The site on this target, a RelE/StbE family addiction module toxin from Bacillota, posed a problem of mixed chemistry. Its helices and strands placed greasy side chains among charged and polar ones, so a nanobody had to cover the former while making up for the water it stripped from the latter. Every structure and outcome here came from a model's prediction, and none from an experiment.

Target sequence: MKYKIRINPMAIADVQEIKTYIAEDNPEAAIQMGAVIYSKIENLADFPEMGVSLGAKINLKTDYRFLVCGAYLVFYKIEGEFVSVYRILNGARDYLTVLFSEESSEN

Starting nanobody: QVQLQESGGGLVQPGGSLRLSCAASGFIFDGYYMSWVRQAPGEGREWVSYINMTARSTYYADSVKGRFTIARDNVKNTLYLLMDSLKSDDTAVYYCARADGYAGGPGFREEDYVWGQGTQVTVSS

Co-folded model of the target and the binder:
Amino acid sequence: MKYKIRINPMAIADVQEIKTYIAEDNPEAAIQMGAVIYSKIENLADFPEMGVSLGAKINLKTDYRFLVCGAYLVFYKIEGEFVSVYRILNGARDYLTVLFSEESSEN
Amino acid sequence: QVQLQESGGGLVQPGGSLRLSCAASGFIFDGYYMSWVRQAPGEGREWVSYINMTARSTYYADSVKGRFTIARDNVKNTLYLLMDSLKSDDTAVYYCARADGYAGGPGFREEDYVWGQGTQVTVSS
């Protein structure tokens, strides 16, 4: 079964911010990182469960999963026929605060 | 403002070739699947092709497979459609379309796309 990929505009902006940061030192590396991130996201169409379950990892009720892409984590959920990418954040960041703040604002 | 501007259409004889271009602005181009959709006179819109973010996967309607090639340039924010072996049945307005929220393709809903203005392709002997 092939899932439909959708990427939250905030996550698209996250990739652009990552590329801008890297490009200050190495423009070619910035392009390559963007392509790697999107390539790993595209694989979720065929393999939606390949990421780590965040709920199992932190013993909390959440549907988030994440992919590891270098220093960055791609946070997504499996939602019906969709794989929805929500944020792409540096793994050293307090990403739980960012993610749960966004979840609570859905109301 | 999100804008999609198509160009490269025109009059061509059967068996001829054209290259369509679509210049994208006002959004982060490489984060989206992109599509070509066409509309022949008096008909509904027909999906032609789509391409994923990295251009690793391309998809075509059976009616154009083997003759048309979709491509994208994420540095120049441009989508292309290379059309070879054109037939009179290919006469249509060709639209560049951004797929909001999911990949484009067969069974698309027009409301899920951001549309360009279109460019006319006429294949006539």
């Amino acid at each position: 079964m092939k899932y439909k990929i959708r990427i939250n505009p905030m996550a698209i902006a996250d990739v652009q911010e990552i590329k801008t940061y890297i490009a200050e030192d190495n423009p070619e590396a910035a392009i390559q990182m963007g392509a790697v991130i999107y390539s790993k996201i595209e694989n979720l169409a065929d393999f939606p469960e390949m990421g780590v379950s965040l709920g199992a990892k932190i013993n909390l009720k959440t549907d988030y999963r994440f992919l590891v892409c270098g220093a960055y984590l791609v946070f997504y959920k499996i939602e019906g026929e969709f794989v929805s990418v929500y944020r792409i954040l540096n793994g050293a960041r307090d990403y739980l605060t960012v993610l749960f703040s966004e979840e609570s604002s859905e109301n | 403002q999100v804008q999609l501007q198509e160009s490269g259409g025109g009059l061509v004889q059967p068996g001829g070739s054209l290259r369509l271009s679509c210049a994208a602005s006002g959004f982060i181009f490489d984060g989206y699947y992109m599509s070509w959709v066409r509309q022949a006179p008096g008909e509904g819109r027909e999906w032609v092709s789509y391409i994923n973010m990295t251009a690793r996967s391309t998809y075509y309607a059976d009616s154009v497979k083997g003759r048309f090639t979709i491509a994208r340039d994420n540095v120049k924010n441009t989508l292309y459609l290379l059309m070879d072996s054109l037939k009179s049945d290919d006469t249509a307005v060709y639209y560049c379309a951004r797929a909001d929220g999911y990949a484009g393709g067969p069974g698309f809903r027009e409301e899920d796309y951001v549309w360009g203005q279109g460019t006319q392709v006429t294949v006539s002997s």

Numbering ran sequentially along each chain, with no antibody scheme, and all mutations were in the binder. At the start, CDR1 lay against target Ile12, Gln16 and Lys19, CDR2 met the helix bearing target Tyr38, Ser39, Glu42 and Asn43, and CDR3 reached target Lys4.

## Variant 1: Gly101 to Glu

Computed against the starting design, Gly101 to Glu in CDR3 was negative for binding. The glycine had only grazed target Arg6 and Phe82. A carboxylate might have paired with that arginine, but the model could no longer place the binder reliably.

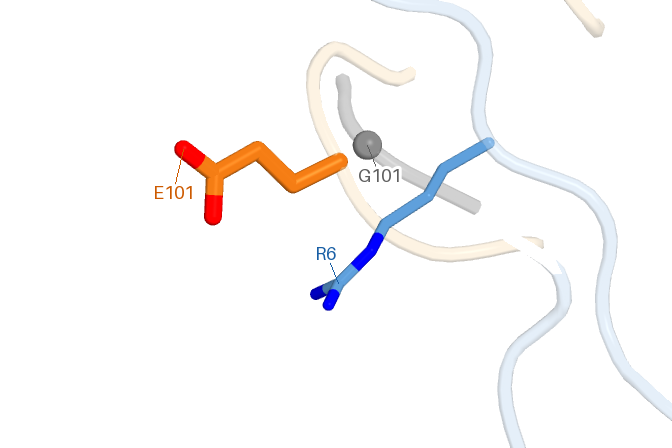
Gly101 to Glu near target Arg6, with the old residue in gray, the new side chain in orange and the target in blue. The close-ups each come from a single predicted structure, whose polar contacts are dashed; some don't hold up in repeat predictions, and the text doesn't count them.

## Variant 2: Gly101 to Trp

Predicted affinity following Gly101 to Trp turned out lower than at the start. Again, a glancing contact gave way to an uncertain pose. The indole may have been too large for this spot, and the glycine stayed.

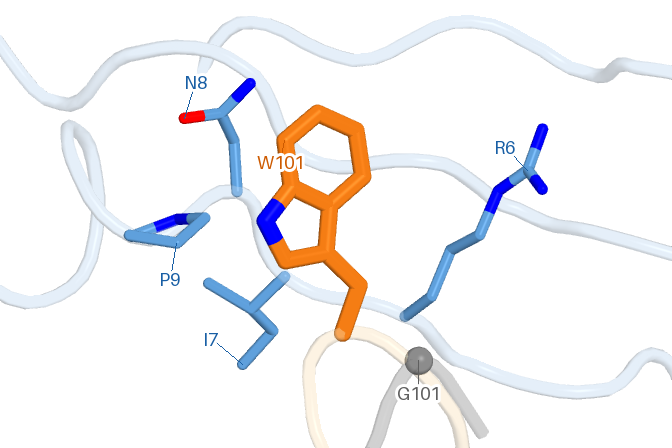
Gly101 to Trp, with target Arg6, Ile7, Asn8 and Pro9.

## Variant 3: Asn52 to Ser

Once Asn52 to Ser was made in CDR2, the binder was predicted to grip far more tightly than the starting design. The asparagine had merely rested against target Glu42. Serine kept that contact and added a hydrogen bond, while binder Arg56 gained packing against the same glutamate. The shorter side chain probably put its hydroxyl where the carboxylate could use it. This became the best design so far.

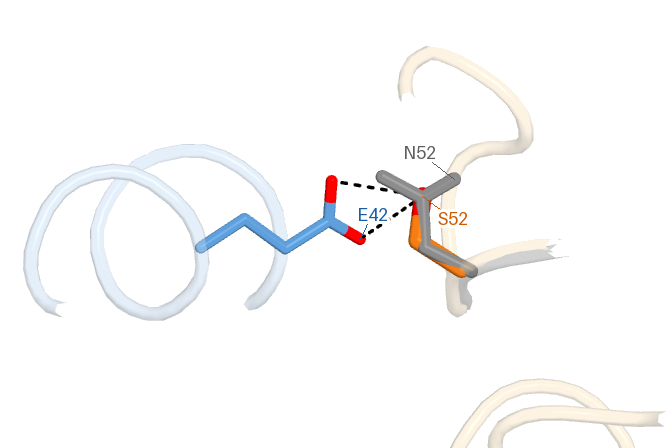
Asn52 to Ser beside target Glu42.

## Variant 4: Tyr32 to Thr

Against the best design so far, Tyr32 to Thr in CDR1 was computed to be strongly negative for binding. The ring had leaned on target Ile12, whereas threonine, probably too short to reach, found no lasting contact. The binder shifted, and its Tyr102 came away from target Phe82. Tyr32 was kept.

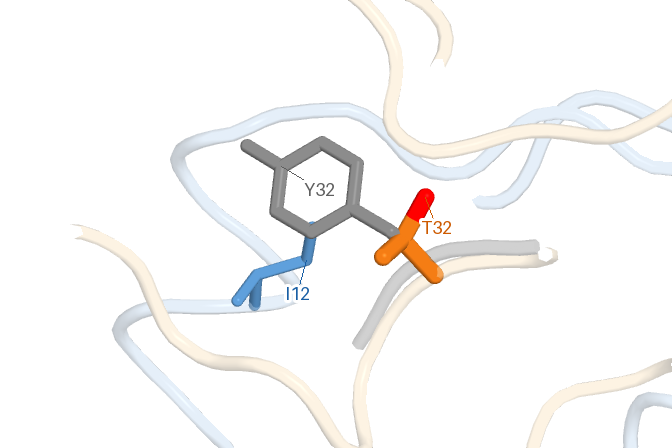
Tyr32 to Thr, shown with target Ile12.

## Variant 5: Gly31 to Met and Ser52 to Tyr

Modelled affinity following Gly31 to Met in CDR1 and Ser52 to Tyr in CDR2 was far lower. Gly31 had brushed target Ile7, Ile12 and Tyr38, and Ser52 had hydrogen bonded to target Glu42. With both enlarged, no convincing complex emerged. Crowding was plausible at either position, so neither could be blamed alone, and both were dropped.

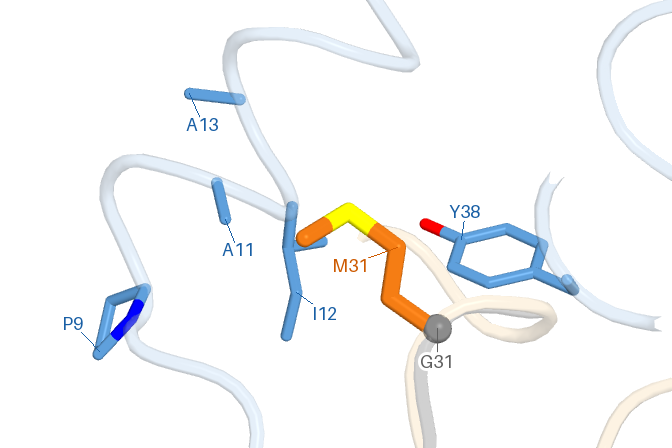
Gly31 to Met near target Pro9, Ile12 and Tyr38, with the variant laid onto the earlier design's pose.

## Variant 6: Ser52 to Arg

With Ser52 to Arg, the binder was expected to hold far more loosely than the best design so far. Arginine offered the opposite charge to target Glu42, yet the model found no dependable way to dock it. I took this to mean that serine's compact hydrogen bond mattered more here than charge, and serine remained.

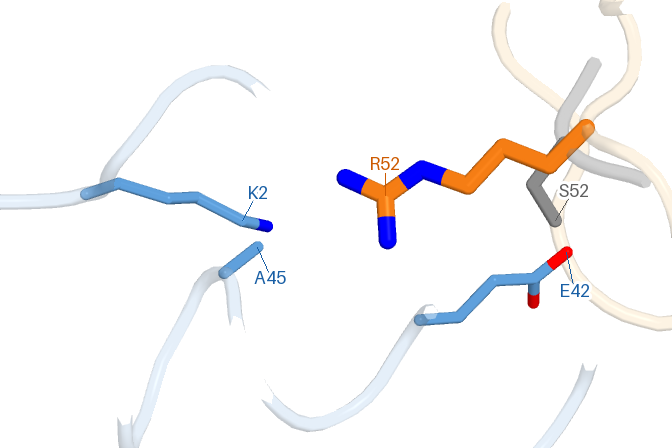
Ser52 to Arg among target Lys2, Glu42 and Ala45.

## Variant 7: Gly101 to Phe

The computed effect of Gly101 to Phe on binding was essentially flat. The glycine now skimmed target Ile5 and Arg6, while the phenyl ring settled against target Lys4 and Arg6. Some bulk was therefore tolerated, at least alongside Ser52, though the contacts did not explain why the added packing brought no gain. Gly101 stayed.

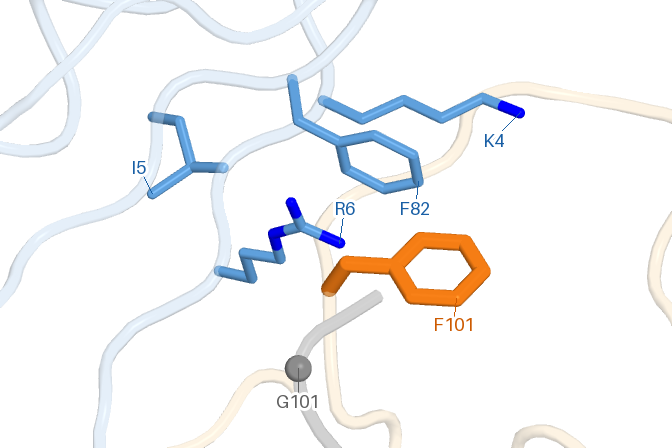
Gly101 to Phe, with target Lys4, Ile5, Arg6 and Phe82.

## Variant 8: Arg56 to Asp

Predicted affinity after Arg56 to Asp in CDR2 came out far lower. The arginine had formed a salt bridge with target Glu42 and hydrogen bonds with target Ser39 and Asn43. Aspartate left the pose unresolved, plausibly because it brought a negative charge toward the glutamate, and was not kept.

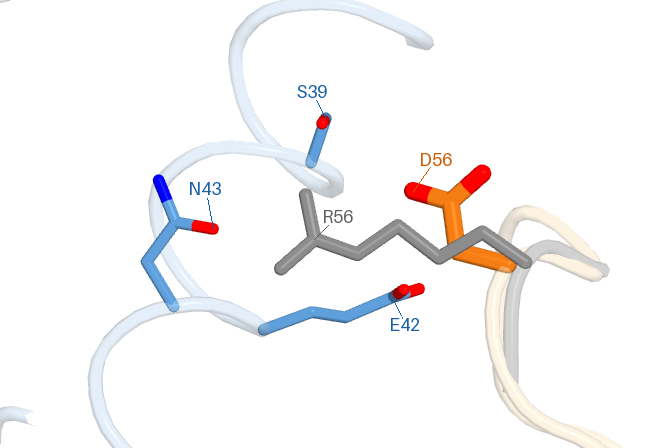
Arg56 to Asp near target Ser39, Glu42 and Asn43, with the variant laid onto the earlier design's pose.

## Variant 9: Tyr32 to Arg

Once Tyr32 to Arg was made, the modelled grip was about as tight as that of the best design so far. Arginine lay against target Ile12 as tyrosine had, presumably using its aliphatic stem. Taken with the threonine result, this suggested that reach counted for more than aromaticity. The tyrosine was retained.

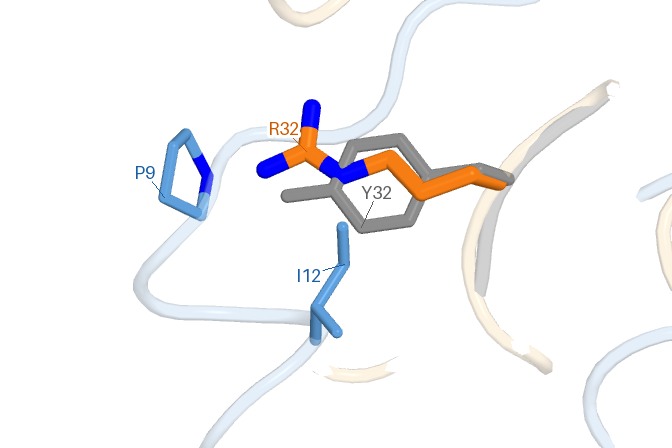
Tyr32 to Arg beside target Pro9 and Ile12.

## Variant 10: Ile28 to Pro

Ile28 to Pro in CDR1 was computed to be positive for binding. Both residues sat against target Ile12 and Gln16, so the contacts alone did not account for the gain. Proline restricts the backbone and may have steadied the loop while still offering a nonpolar face. Pro28 joined Ser52 in the best design so far.

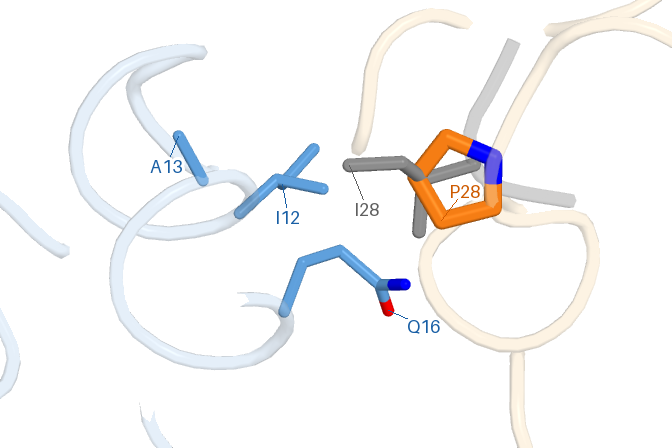
Ile28 to Pro, with target Ile12, Ala13 and Gln16.

## Variant 11: Thr54 to Leu

Affinity following Thr54 to Leu in CDR2 was predicted to be far lower. Leucine preserved the packing against target Tyr38, Ser39 and Glu42, along with the backbone hydrogen bond to that glutamate. It lacked the hydroxyl for threonine's side-chain bond, however, and binder Arg56 lost its salt bridge as well. The carboxylate was probably left short of partners. Thr54 stayed.

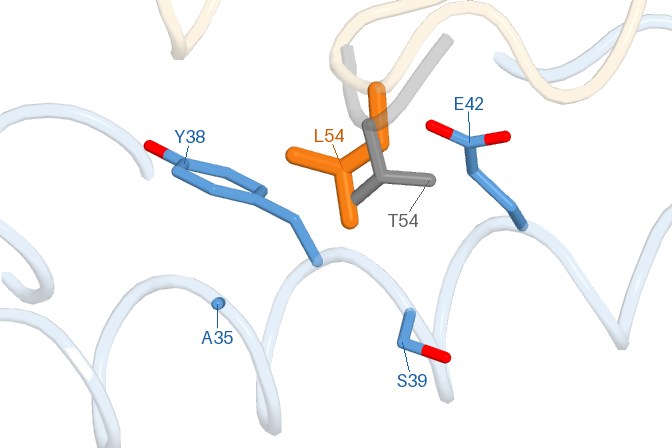
Thr54 to Leu among target Ala35, Tyr38, Ser39 and Glu42.

## Variant 12: Arg56 to Gly

With Arg56 to Gly, the binder was expected to hold about as tightly as the best design so far. Arginine's salt bridge and hydrogen bonds vanished, leaving a faint touch on target Glu42, although binder Ser52 picked up packing there. The arginine thus looked dispensable in this setting, which pointed to aspartate's charge as the earlier trouble. With nothing gained, Arg56 remained.

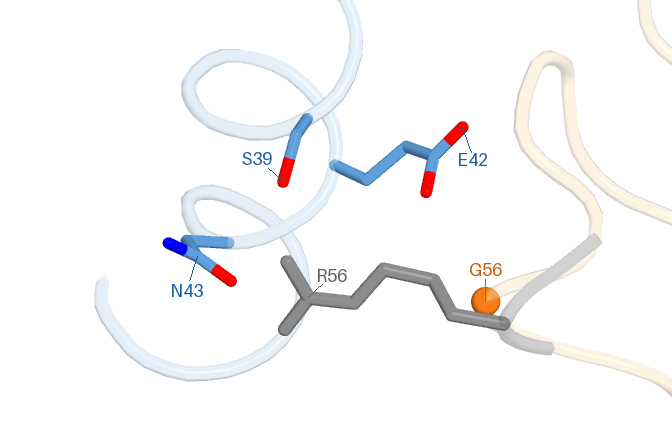
Arg56 to Gly, shown with target Ser39, Glu42 and Asn43.

## Variant 13: Asp30 to Pro and Met53 to Val

Computed together, Asp30 to Pro in CDR1 and Met53 to Val in CDR2 were strongly negative for binding. Asp30 had paired with target Lys19, while Met53 had nestled against target Ile7, Tyr38 and Glu42, bonding to the last through its backbone. The variant could not be placed with confidence. The lost charge, the shorter side chain or both could have been responsible, and neither mutation went forward.

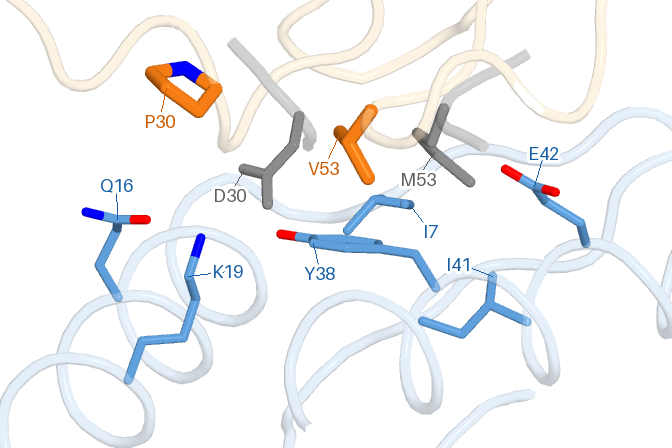
Met53 to Val and Asp30 to Pro, with target Ile7, Lys19, Tyr38 and Glu42.

## Variant 14: Arg56 to Asp, alongside Pro28

Modelled affinity following Arg56 to Asp, now in the design carrying Pro28, was again far lower. Arginine's links to target Ser39, Glu42 and Asn43 gave way to an ill-defined complex. Since glycine had been tolerated in this same background, repulsion from the glutamate was the likelier cause, and arginine stayed.

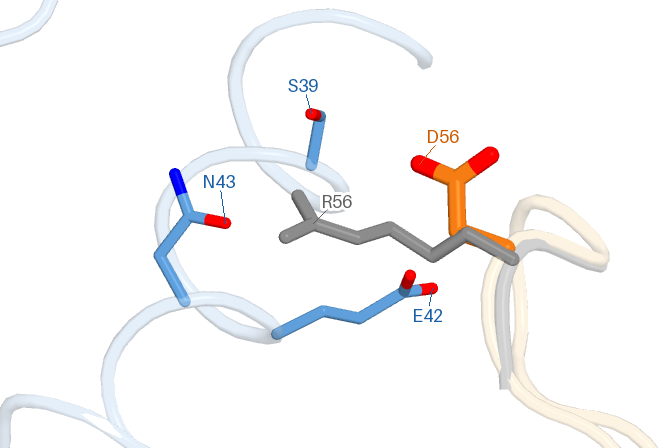
Arg56 to Asp beside target Ser39, Glu42 and Asn43.

## Variant 15: Asp30 to Glu and Tyr102 to Trp

Once Asp30 to Glu in CDR1 and Tyr102 to Trp in CDR3 were made, the binder was predicted to grip more tightly. The longer Glu30 kept the salt bridge to target Lys19 and also reached target Tyr38. Tyr102 had hydrogen bonded to target Lys4 and rested on it and on target Phe82. The broader indole instead lay across target Arg6, Ile7, Asn8, Ser84 and Tyr86, and binder Ala103 gained a backbone-to-backbone hydrogen bond with target Ile7, of the kind that pairs strands. The credit could not be divided, and both mutations entered the best design so far.

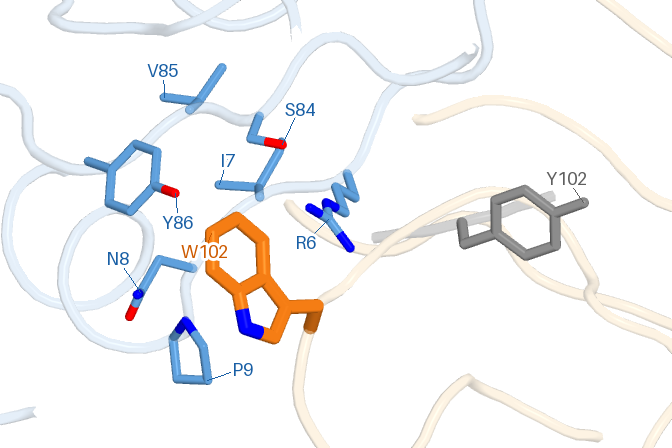
Tyr102 to Trp among target Arg6, Ile7, Asn8, Ser84 and Tyr86, with the old binder laid onto the new pose.

## Variant 16: Pro28 to Leu and Arg56 to His

Against that design, Pro28 to Leu with Arg56 to His was computed to be strongly negative for binding. Leucine still met target Ile12 and Gln16, but histidine hardly reached target Glu42 and lost arginine's hydrogen bonds to target Ser39 and Asn43. Glycine had shed those bonds harmlessly before, so a looser CDR1 or a poorly suited histidine may have contributed. The effects could not be separated, and neither mutation was kept.

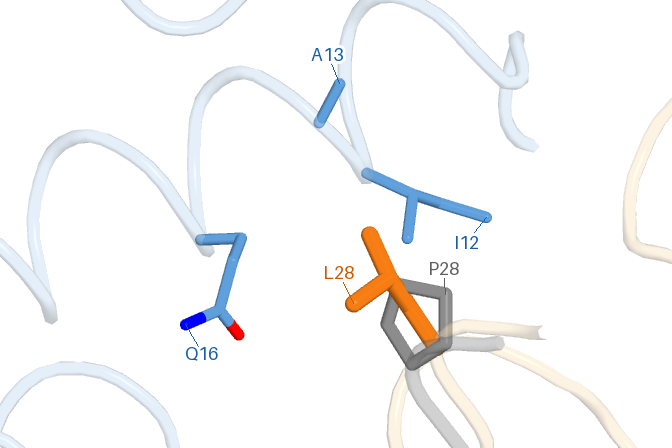
Pro28 to Leu near target Ile12, Ala13 and Gln16.

## Variant 17: Thr54 to Leu and Trp102 to Phe

Predicted affinity after Thr54 to Leu and Trp102 to Phe turned out far lower. Phenylalanine touched the same target residues as tryptophan, while leucine again gave up the side-chain hydrogen bond to target Glu42. Binder Met53 lost its contact with target Tyr38 and its backbone bond to the glutamate, and binder Ala103 lost its bond to target Ile7. Leucine had been very damaging alone, so this said little about phenylalanine. Both were dropped.

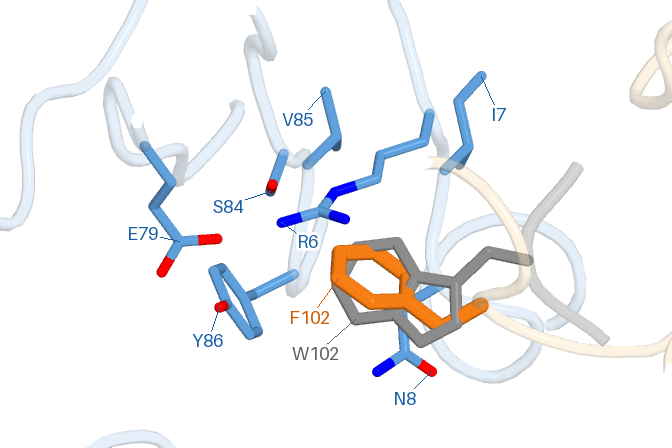
Trp102 to Phe, with target Arg6, Ile7, Asn8, Ser84 and Tyr86.

## Variant 18: Ala103 to Val

With Ala103 to Val in CDR3, the binder was expected to hold far more loosely than the best design so far. Valine kept the backbone hydrogen bond to target Ile7 and even added contact with target Ile12, so the contacts did not explain the loss. Its branched side chain may have strained a close fit. Alanine stayed.

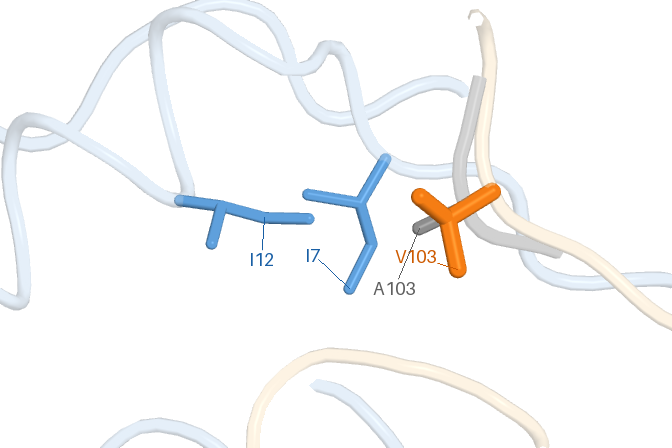
Ala103 to Val beside target Ile7 and Ile12.

## What the predictions favored

The best design overall was variant 15, carrying Ile28 to Pro, Asp30 to Glu, Asn52 to Ser and Tyr102 to Trp. It was predicted to bind far better than the start, with a confidently modelled interface.

Final nanobody: QVQLQESGGGLVQPGGSLRLSCAASGFPFEGYYMSWVRQAPGEGREWVSYISMTARSTYYADSVKGRFTIARDNVKNTLYLLMDSLKSDDTAVYYCARADGWAGGPGFREEDYVWGQGTQVTVSS

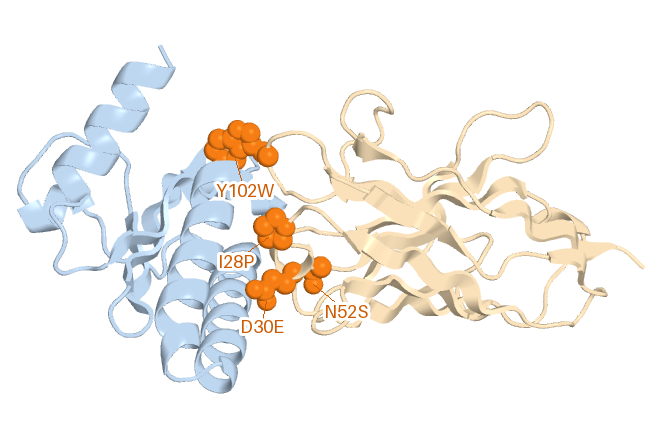
The whole final complex, with the target in pale blue, the binder in pale orange and the side chains that differ from the start as orange spheres.

Around target Glu42, the predictions favored small hydroxyl side chains at binder positions 52 and 54, supported by backbone hydrogen bonds and by binder Met53 lying against target Tyr38. Binder position 56 accepted arginine or, where tested, glycine. Over target Ile12, they favored proline at binder position 28 and a long side chain at 32, with an acid at 30 facing target Lys19. Along the target's strands, the preferred CDR3 had tryptophan at 102, which arrived only together with Glu30, and a small alanine at 103 bonding to the backbone of target Ile7.

In the binder, the predictions argued against bulk at 52, leucine at 54, aspartate at 56, a short threonine at 32 and valine at 103, and nothing tried at 101 improved on glycine. Neither an opposite charge nor an extra contact was enough by itself: the side chain apparently also had to suit the space available.